Side-chain replacements in a minibinder against an EthD domain-containing protein

The target was an EthD domain-containing protein from Pseudomonadota: MDKVIYAVWRKDGTSREEFNRILREEAAPKIAALDNVRGLRLNLQDAHVVRAEPLRQTATDPQIDAGVQVWMDVSHDAFRKPIDDILAGISKNIGAWQVTESAIIPNSKHPPCAGERTAGWSQFCYLQKPERLSYDEWRDHWQNSHTRVGIDTQSNFEYRQHLVVRALVPGPKDYVAMVEECFPADAMDHPEVFFDAAGDPKKFEDNVRIMMKSCEGFIDMGDPQTIDVLPTSQYEIKRPVWK

The starting binder was a 64-residue miniprotein: MITVFVPLNGKTPSEVLDEALEILDKLYESGEVPEGDIFSYRLRPNPERDLPGQSPYGYEFVFR

Predicted complex (target, then binder):
């Protein structure tokens, strides 16, 4: 079983609301019905996440409009083409990456229900490797140092790291990873909730400091062109079935 | 809500955070602004980026 993460850009002249409707109500059912597809999850920047707008970071112009996560039997070009054609048919552009998923924190607090919006919200990130780091230095710091920070300093109840195996449809950036983290709704605009420090200003300051220090080790935090952070609603259209 | 901007100017983001917190502490001690907690931090263009020795970017910290 392969996992593919897409980045999709809406067509010119299409509102975000209309694109989200087309993707969720028209494209996603067609993708989910394909014999090769074992799971489908959408990451939509919809009305439910407007409170999180200050958290958005954009490294692409135009910005990525949505994430699409597909679990499939075979990601080889001919087998994947029906999925690519559906997404490309509704989009200005698409990017696609074969990834390996590491479920650091499975969502047991608010288990996704098929076709429904998952409780809370999902921060979905596309990461680039800084030129100053080798691939091994970047991966080691991100996986072996930063993972514990992501567990210990935040109120996330889902945390999934995805290492890119290869680009399948090249995007505008050379992404090396994607990260999904689900948070309580109040974390969108109450950062003390985001950092699991409500009512504890010292813990909040400490957690922000720890997070910034950790991110310096694998992100070029002084360059706005290095990370895409999408505040999203998670919609699990089809629960992935692991063989 | 209080906004503090600190330009990078060769500093690490962690050093910039420390500087922002020091600025905020002075504002609280003066009584001119209400006490607040860090709300967000964001990379933003440096308003002084055209001056000699200035970095093009810095961090904007928001406190509530």

The site was largely helical. It combined a hydrophobic surface, including target Phe204, Val208 and Met212, with the charged residues Glu205, Arg209 and Glu216 and a loop running from Met221 to Pro224. The binder's first helix lay along the charged residues, while its second and third strands met the hydrophobic surface and the loop. All structures and outcomes described here came from computational prediction and assessment of the interface, not from measurement. Each design was made from, and compared with, the best one up to that point, called the reference.

The first design combined Phe39Met and Tyr59Met. Binder Phe39, on the second strand, had rested against target Asp189 and Pro191. Binder Tyr59, on the third, had touched target Met212 and Met221 and hydrogen-bonded to the Met221 backbone. In the prediction, the change seemed to hurt. The binder could not be placed reliably on the target. Methionine lacks both an aromatic ring and tyrosine's hydroxyl, but either replacement could have been responsible.

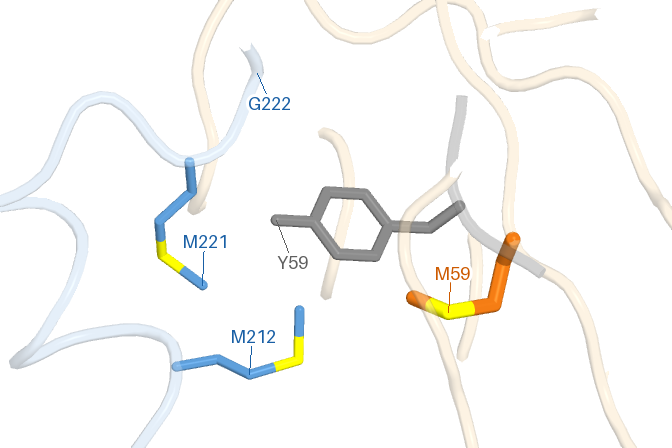
Tyr59Met is overlaid on the reference pose near target Met212, Met221 and Gly222, with the old side chain gray, the new one orange and target residues blue. Here and below, any dashes link polar atoms that lie close in one sampled model; the discussion ignores those that don't recur across predictions.

The second design paired Leu8Ile with Pro13Val. Binder Leu8, in a loop, had grazed target Gly222, and binder Pro13, in the first helix, had sat against target Glu216 and Met221. Carrying both, the binder formed a weaker predicted interaction than the reference did. No dependable arrangement emerged. Both new side chains branch close to the backbone, which may have been awkward at either position.

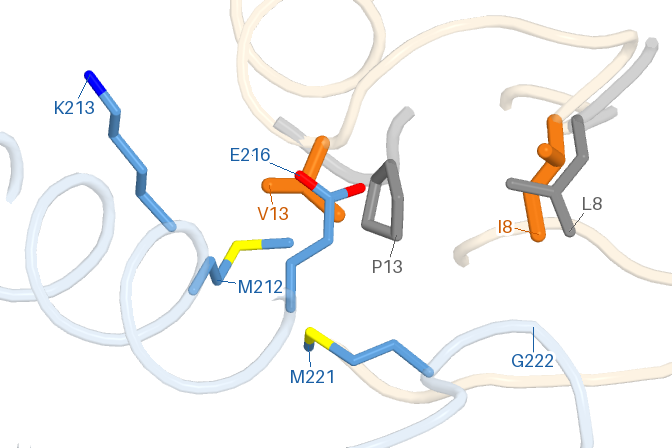
Pro13Val and Leu8Ile are shown with target Met212, Lys213, Glu216, Met221 and Gly222.

Next came Leu43Phe, at a second-strand position where leucine had lain against target Gly222, Asp223 and Pro224. With this replacement, the binder was predicted to grip the target worse. Its position became uncertain. Phenylalanine is still hydrophobic, so the likelier difficulty was fitting a broad, rigid ring against the target loop.

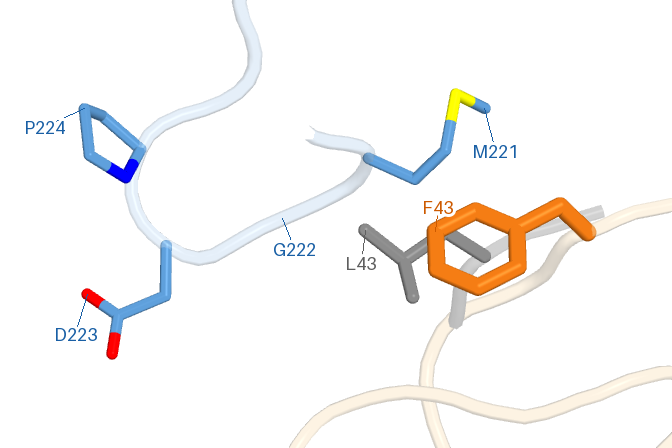
Leu43Phe is shown beside target Met221, Gly222, Asp223 and Pro224.

The fourth design joined Leu8Ala, at the binder's light contact with target Gly222, to Tyr57Lys, on the third strand, where tyrosine had leaned on target Pro224. Given these replacements, the binder was expected to bind less well. The model offered no trustworthy contacts. Aromatic rings stack well on proline, so losing that pairing was a plausible cost, although the shortened residue 8 could also have mattered.

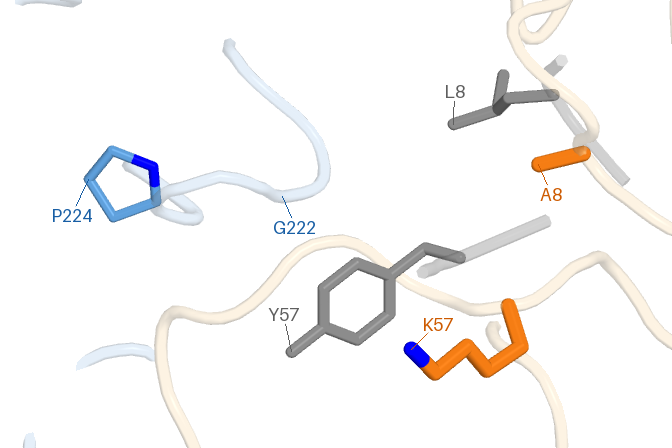
Tyr57Lys and Leu8Ala are shown with target Gly222 and Pro224.

Leu43Arg put a long, charged side chain in place of the binder leucine that met target Gly222 through Pro224. This variant's computed grip was looser than the reference's. It had no well-defined placement. Arginine might in principle have paired with target Asp223, but its size and the cost of burying a charge perhaps outweighed any attraction.

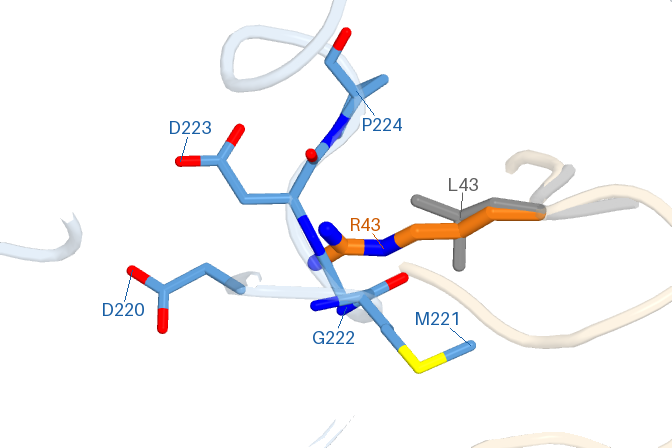
Leu43Arg is overlaid on the reference pose beside target Asp220 through Pro224.

The sixth design combined Leu8Ile and Asp37Pro, both in binder loops. Leu8 had brushed target Gly222, and Asp37 had contacted target Pro201 and Phe204. Together the replacements impaired predicted binding, and the complex was left poorly defined. Proline may have restricted its loop unfavorably, but Leu8Ile was never tried alone, so the effects could not be separated.

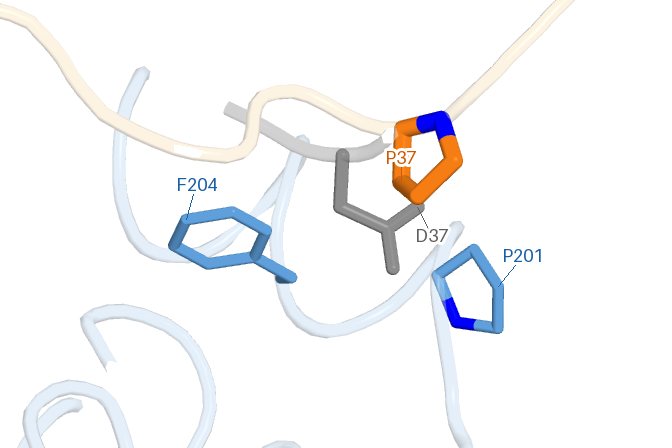
Asp37Pro is shown with target Pro201 and Phe204.

Leu8Lys then changed only the binder leucine that skimmed target Gly222. The change appeared to harm modelled binding. No convincing bound position was found. So faint a contact hardly explained the result; the leucine may instead have helped support the binder's own fold.

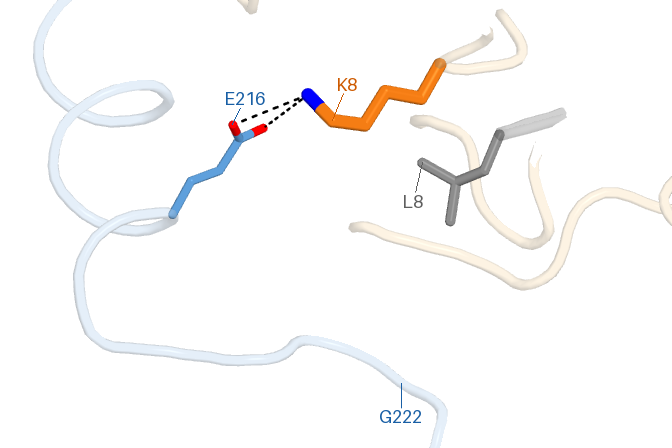
Leu8Lys is shown with target Glu216 and Gly222.

The eighth design, Leu43Tyr, again replaced the binder's contact with target Gly222, Asp223 and Pro224. Carrying tyrosine, the binder made a weaker computed interaction than the reference. Its placement was unreliable. Phenylalanine, arginine and tyrosine differ in chemistry but are all larger than leucine, which suggested limited room here.

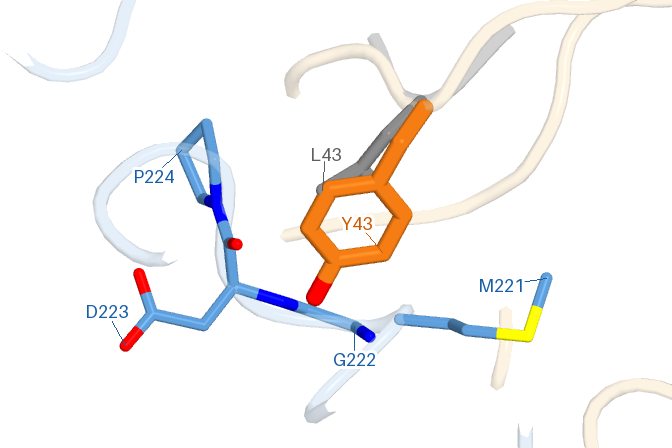
Leu43Tyr is overlaid on the reference pose beside target Met221 through Pro224.

Asp18Glu lengthened a first-helix residue that had formed a salt bridge with target Arg209. With glutamate, the binder was predicted to grip the target better. Glu18 kept the salt bridge and also packed against Arg209, so the extra methylene probably let the two side chains meet more fully. Elsewhere, binder Asp37 lost contact with target Phe204, and binder Arg42 lost its hydrogen bond to the backbone of target Pro54. This design replaced the starting binder as the reference.

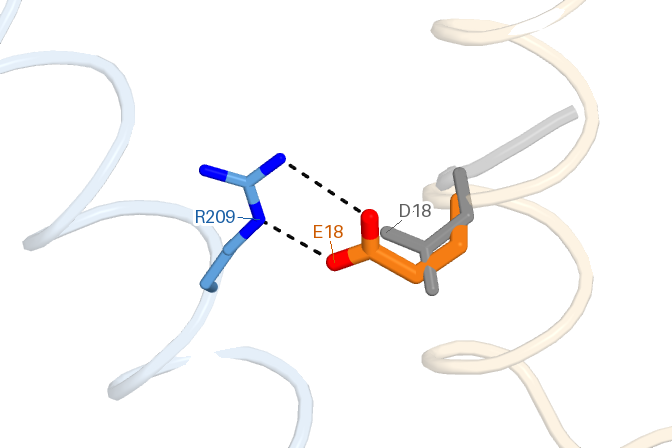
Asp18Glu is shown with target Arg209.

The tenth design introduced Tyr28Arg farther along the same helix, where tyrosine had made no consistent contact with the target. Given arginine, the binder was expected to bind far better. Arg28 formed a salt bridge with target Glu205, and this new charge pair was the likely main reason. Binder Pro13 also reached target Met212 as binder Tyr59 lost it, and binder Arg64 gained a hydrogen bond to the backbone of target Asp189. The reference now carried both Glu18 and Arg28.

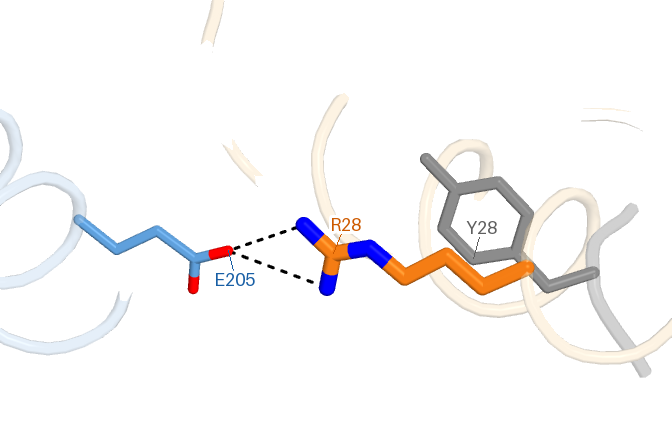
Tyr28Arg is shown with target Glu205.

Glu18Ile placed a hydrophobic residue where binder glutamate had both packed and paired its charge with target Arg209. The variant's predicted grip was far looser than before. The model could not settle on a bound arrangement. Isoleucine can offer packing but no salt bridge, which suggested that the negative charge mattered.

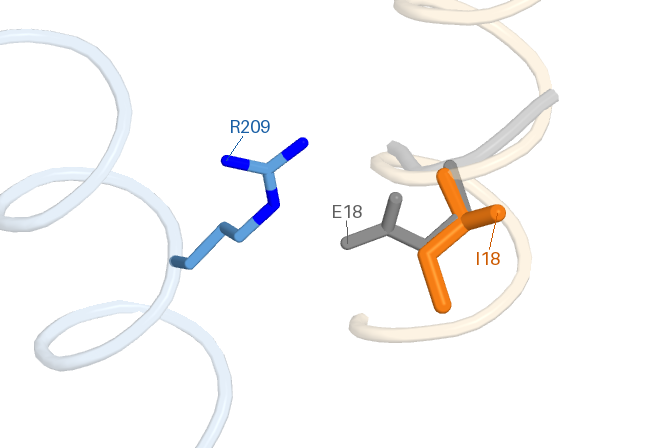
Glu18Ile is overlaid on the reference pose beside target Arg209.

Glu18Lys reversed the charge of that same partner of target Arg209. This replacement greatly impaired computed binding, again leaving no credible placement. Lysine would be expected to repel arginine, but since neutral isoleucine also fared badly, loss of the salt bridge was the simplest shared explanation.

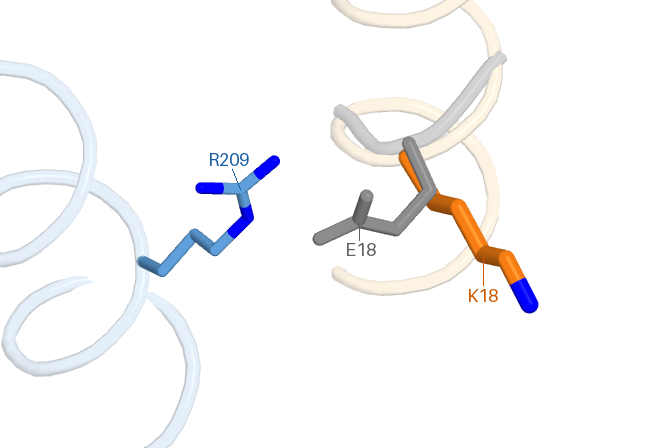
Glu18Lys is overlaid on the reference pose beside target Arg209.

The thirteenth design combined Pro13Ala and Gly36Ser. Binder Pro13 had touched target Met212, Glu216 and Met221, whereas binder Gly36, in a loop, had no lasting target contact. The change seemed to help in the prediction. Ala13 kept the contacts with Glu216 and Met221, binder Tyr59 regained Met212, and Ser36 still had no regular partner on the target. The salt bridge from binder Arg28 to target Glu205 disappeared, so the contacts did not clearly explain the gain. Alanine may have suited the helix, or serine the loop, and both were carried into the new reference.

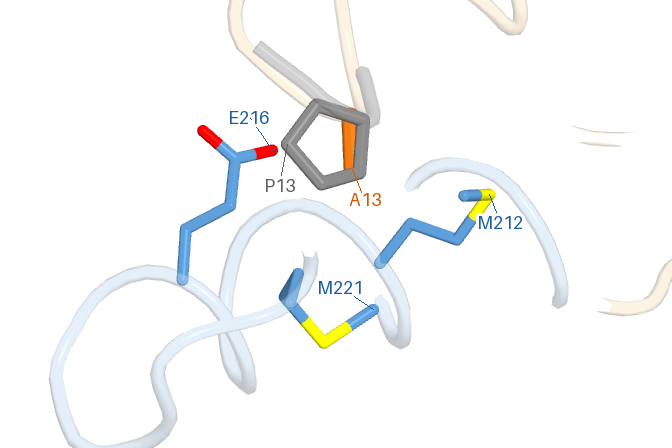
Pro13Ala is shown with target Met212, Glu216 and Met221.

Leu43Pro returned to the binder leucine lying against target Gly222, Asp223 and Pro224. Carrying proline, the binder formed a predicted interaction that roughly matched that of the reference. Pro43 touched target Gln57, Gly222 and Pro224. Binder Ala13 gained contact with target Met212 and a backbone hydrogen bond to target Glu216, and the Arg28 salt bridge returned. However, binder Ile38 lost target Pro191 and Glu192, and binder Phe39 lost target Phe204. These shifts may have cancelled out, and tolerance of a compact residue fitted the idea of limited room. The reference kept leucine.

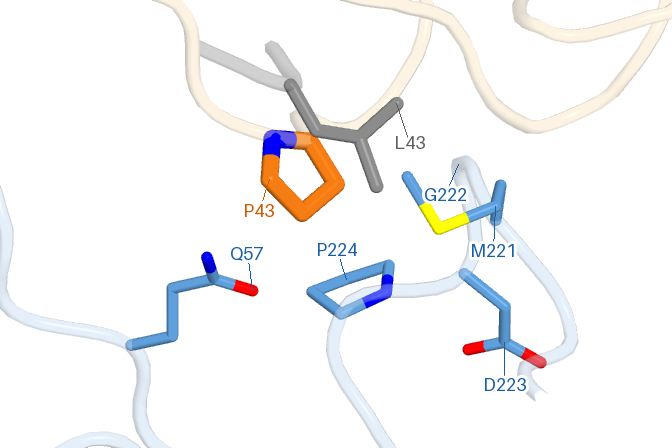
Leu43Pro is shown with target Gln57 and Met221 through Pro224.

The fifteenth design paired Asp37Thr with Tyr41Phe. Binder Asp37 had touched target Pro201, and binder Tyr41, on the second strand, had nestled against target Phe195, Val208 and Met212. With both replacements, the binder gripped the target better in the model. Phe41 kept the same neighbors, while Thr37 only grazed Pro201. Binder Ala13 gained a backbone hydrogen bond to target Glu216, binder Leu21 reached target Arg209, and binder Arg28 paired again with target Glu205. Removing a hydroxyl from hydrophobic surroundings was a plausible benefit, though neither replacement was tested alone. Both entered the reference.

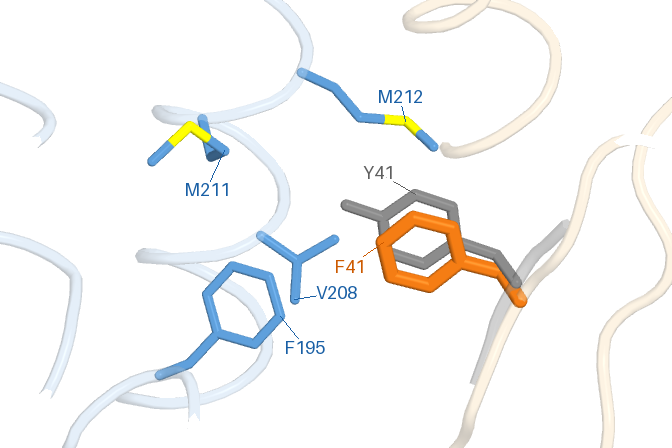
Tyr41Phe is shown with target Phe195, Val208, Met211 and Met212.

Thr37Phe enlarged the binder loop residue that had lightly touched target Pro201. Given phenylalanine, the binder was expected to bind worse. Phe37 found no stable target contact, and binder Leu21 lost target Arg209, although binder Arg64 gained a salt bridge with target Glu192. The ring may have disturbed the loop without adding useful packing. Threonine was retained.

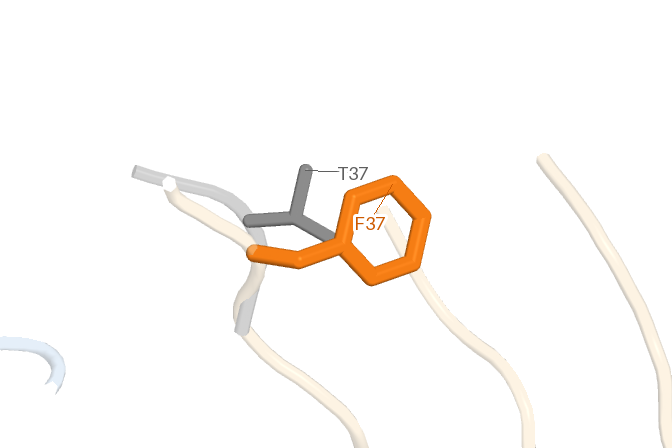
Thr37Phe is shown with no target residue near enough to be drawn.

The best design overall was therefore the fifteenth, which carried Pro13Ala, Asp18Glu, Tyr28Arg, Gly36Ser, Asp37Thr and Tyr41Phe. It ranked far above the starting binder, and its interface was predicted with confidence.

Its sequence was: MITVFVPLNGKTASEVLEEALEILDKLRESGEVPESTIFSFRLRPNPERDLPGQSPYGYEFVFR

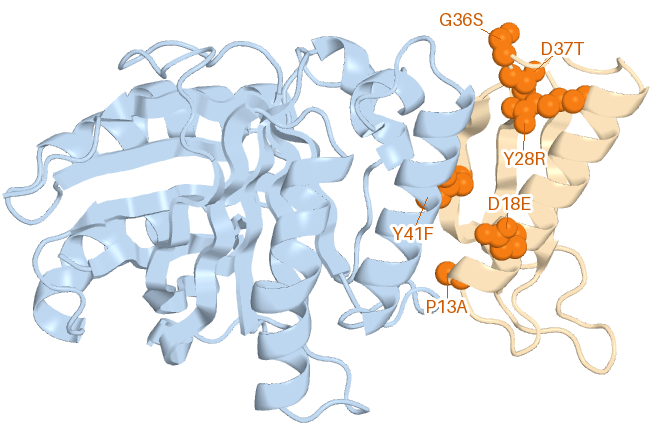
The whole final complex is shown with the target pale blue, the binder pale orange and the side chains that differ from the start as orange spheres.

Taken together, the predictions favored a binder helix that complemented the target's charges. Position 18 needed an acid opposite target Arg209, with glutamate preferred to aspartate, and position 28 did far better with arginine, facing target Glu205, than with tyrosine. On the same helix, Ala13 and Ser14 hydrogen-bonded to target Glu216, while Leu17 and Leu21 supplied packing. On the strands, the favored design covered the target's hydrophobic surface with Ile38, Phe39 and Phe41, and met the target loop with Tyr57, the hydrogen-bonding Tyr59 and a residue no larger than leucine at position 43.

The predictions argued against isoleucine or lysine at binder position 18, bulky side chains at 43, lysine at 8 and phenylalanine at 37. They also favored keeping the aromatic residues at 39, 57 and 59, though more tentatively, because those were replaced only in combinations.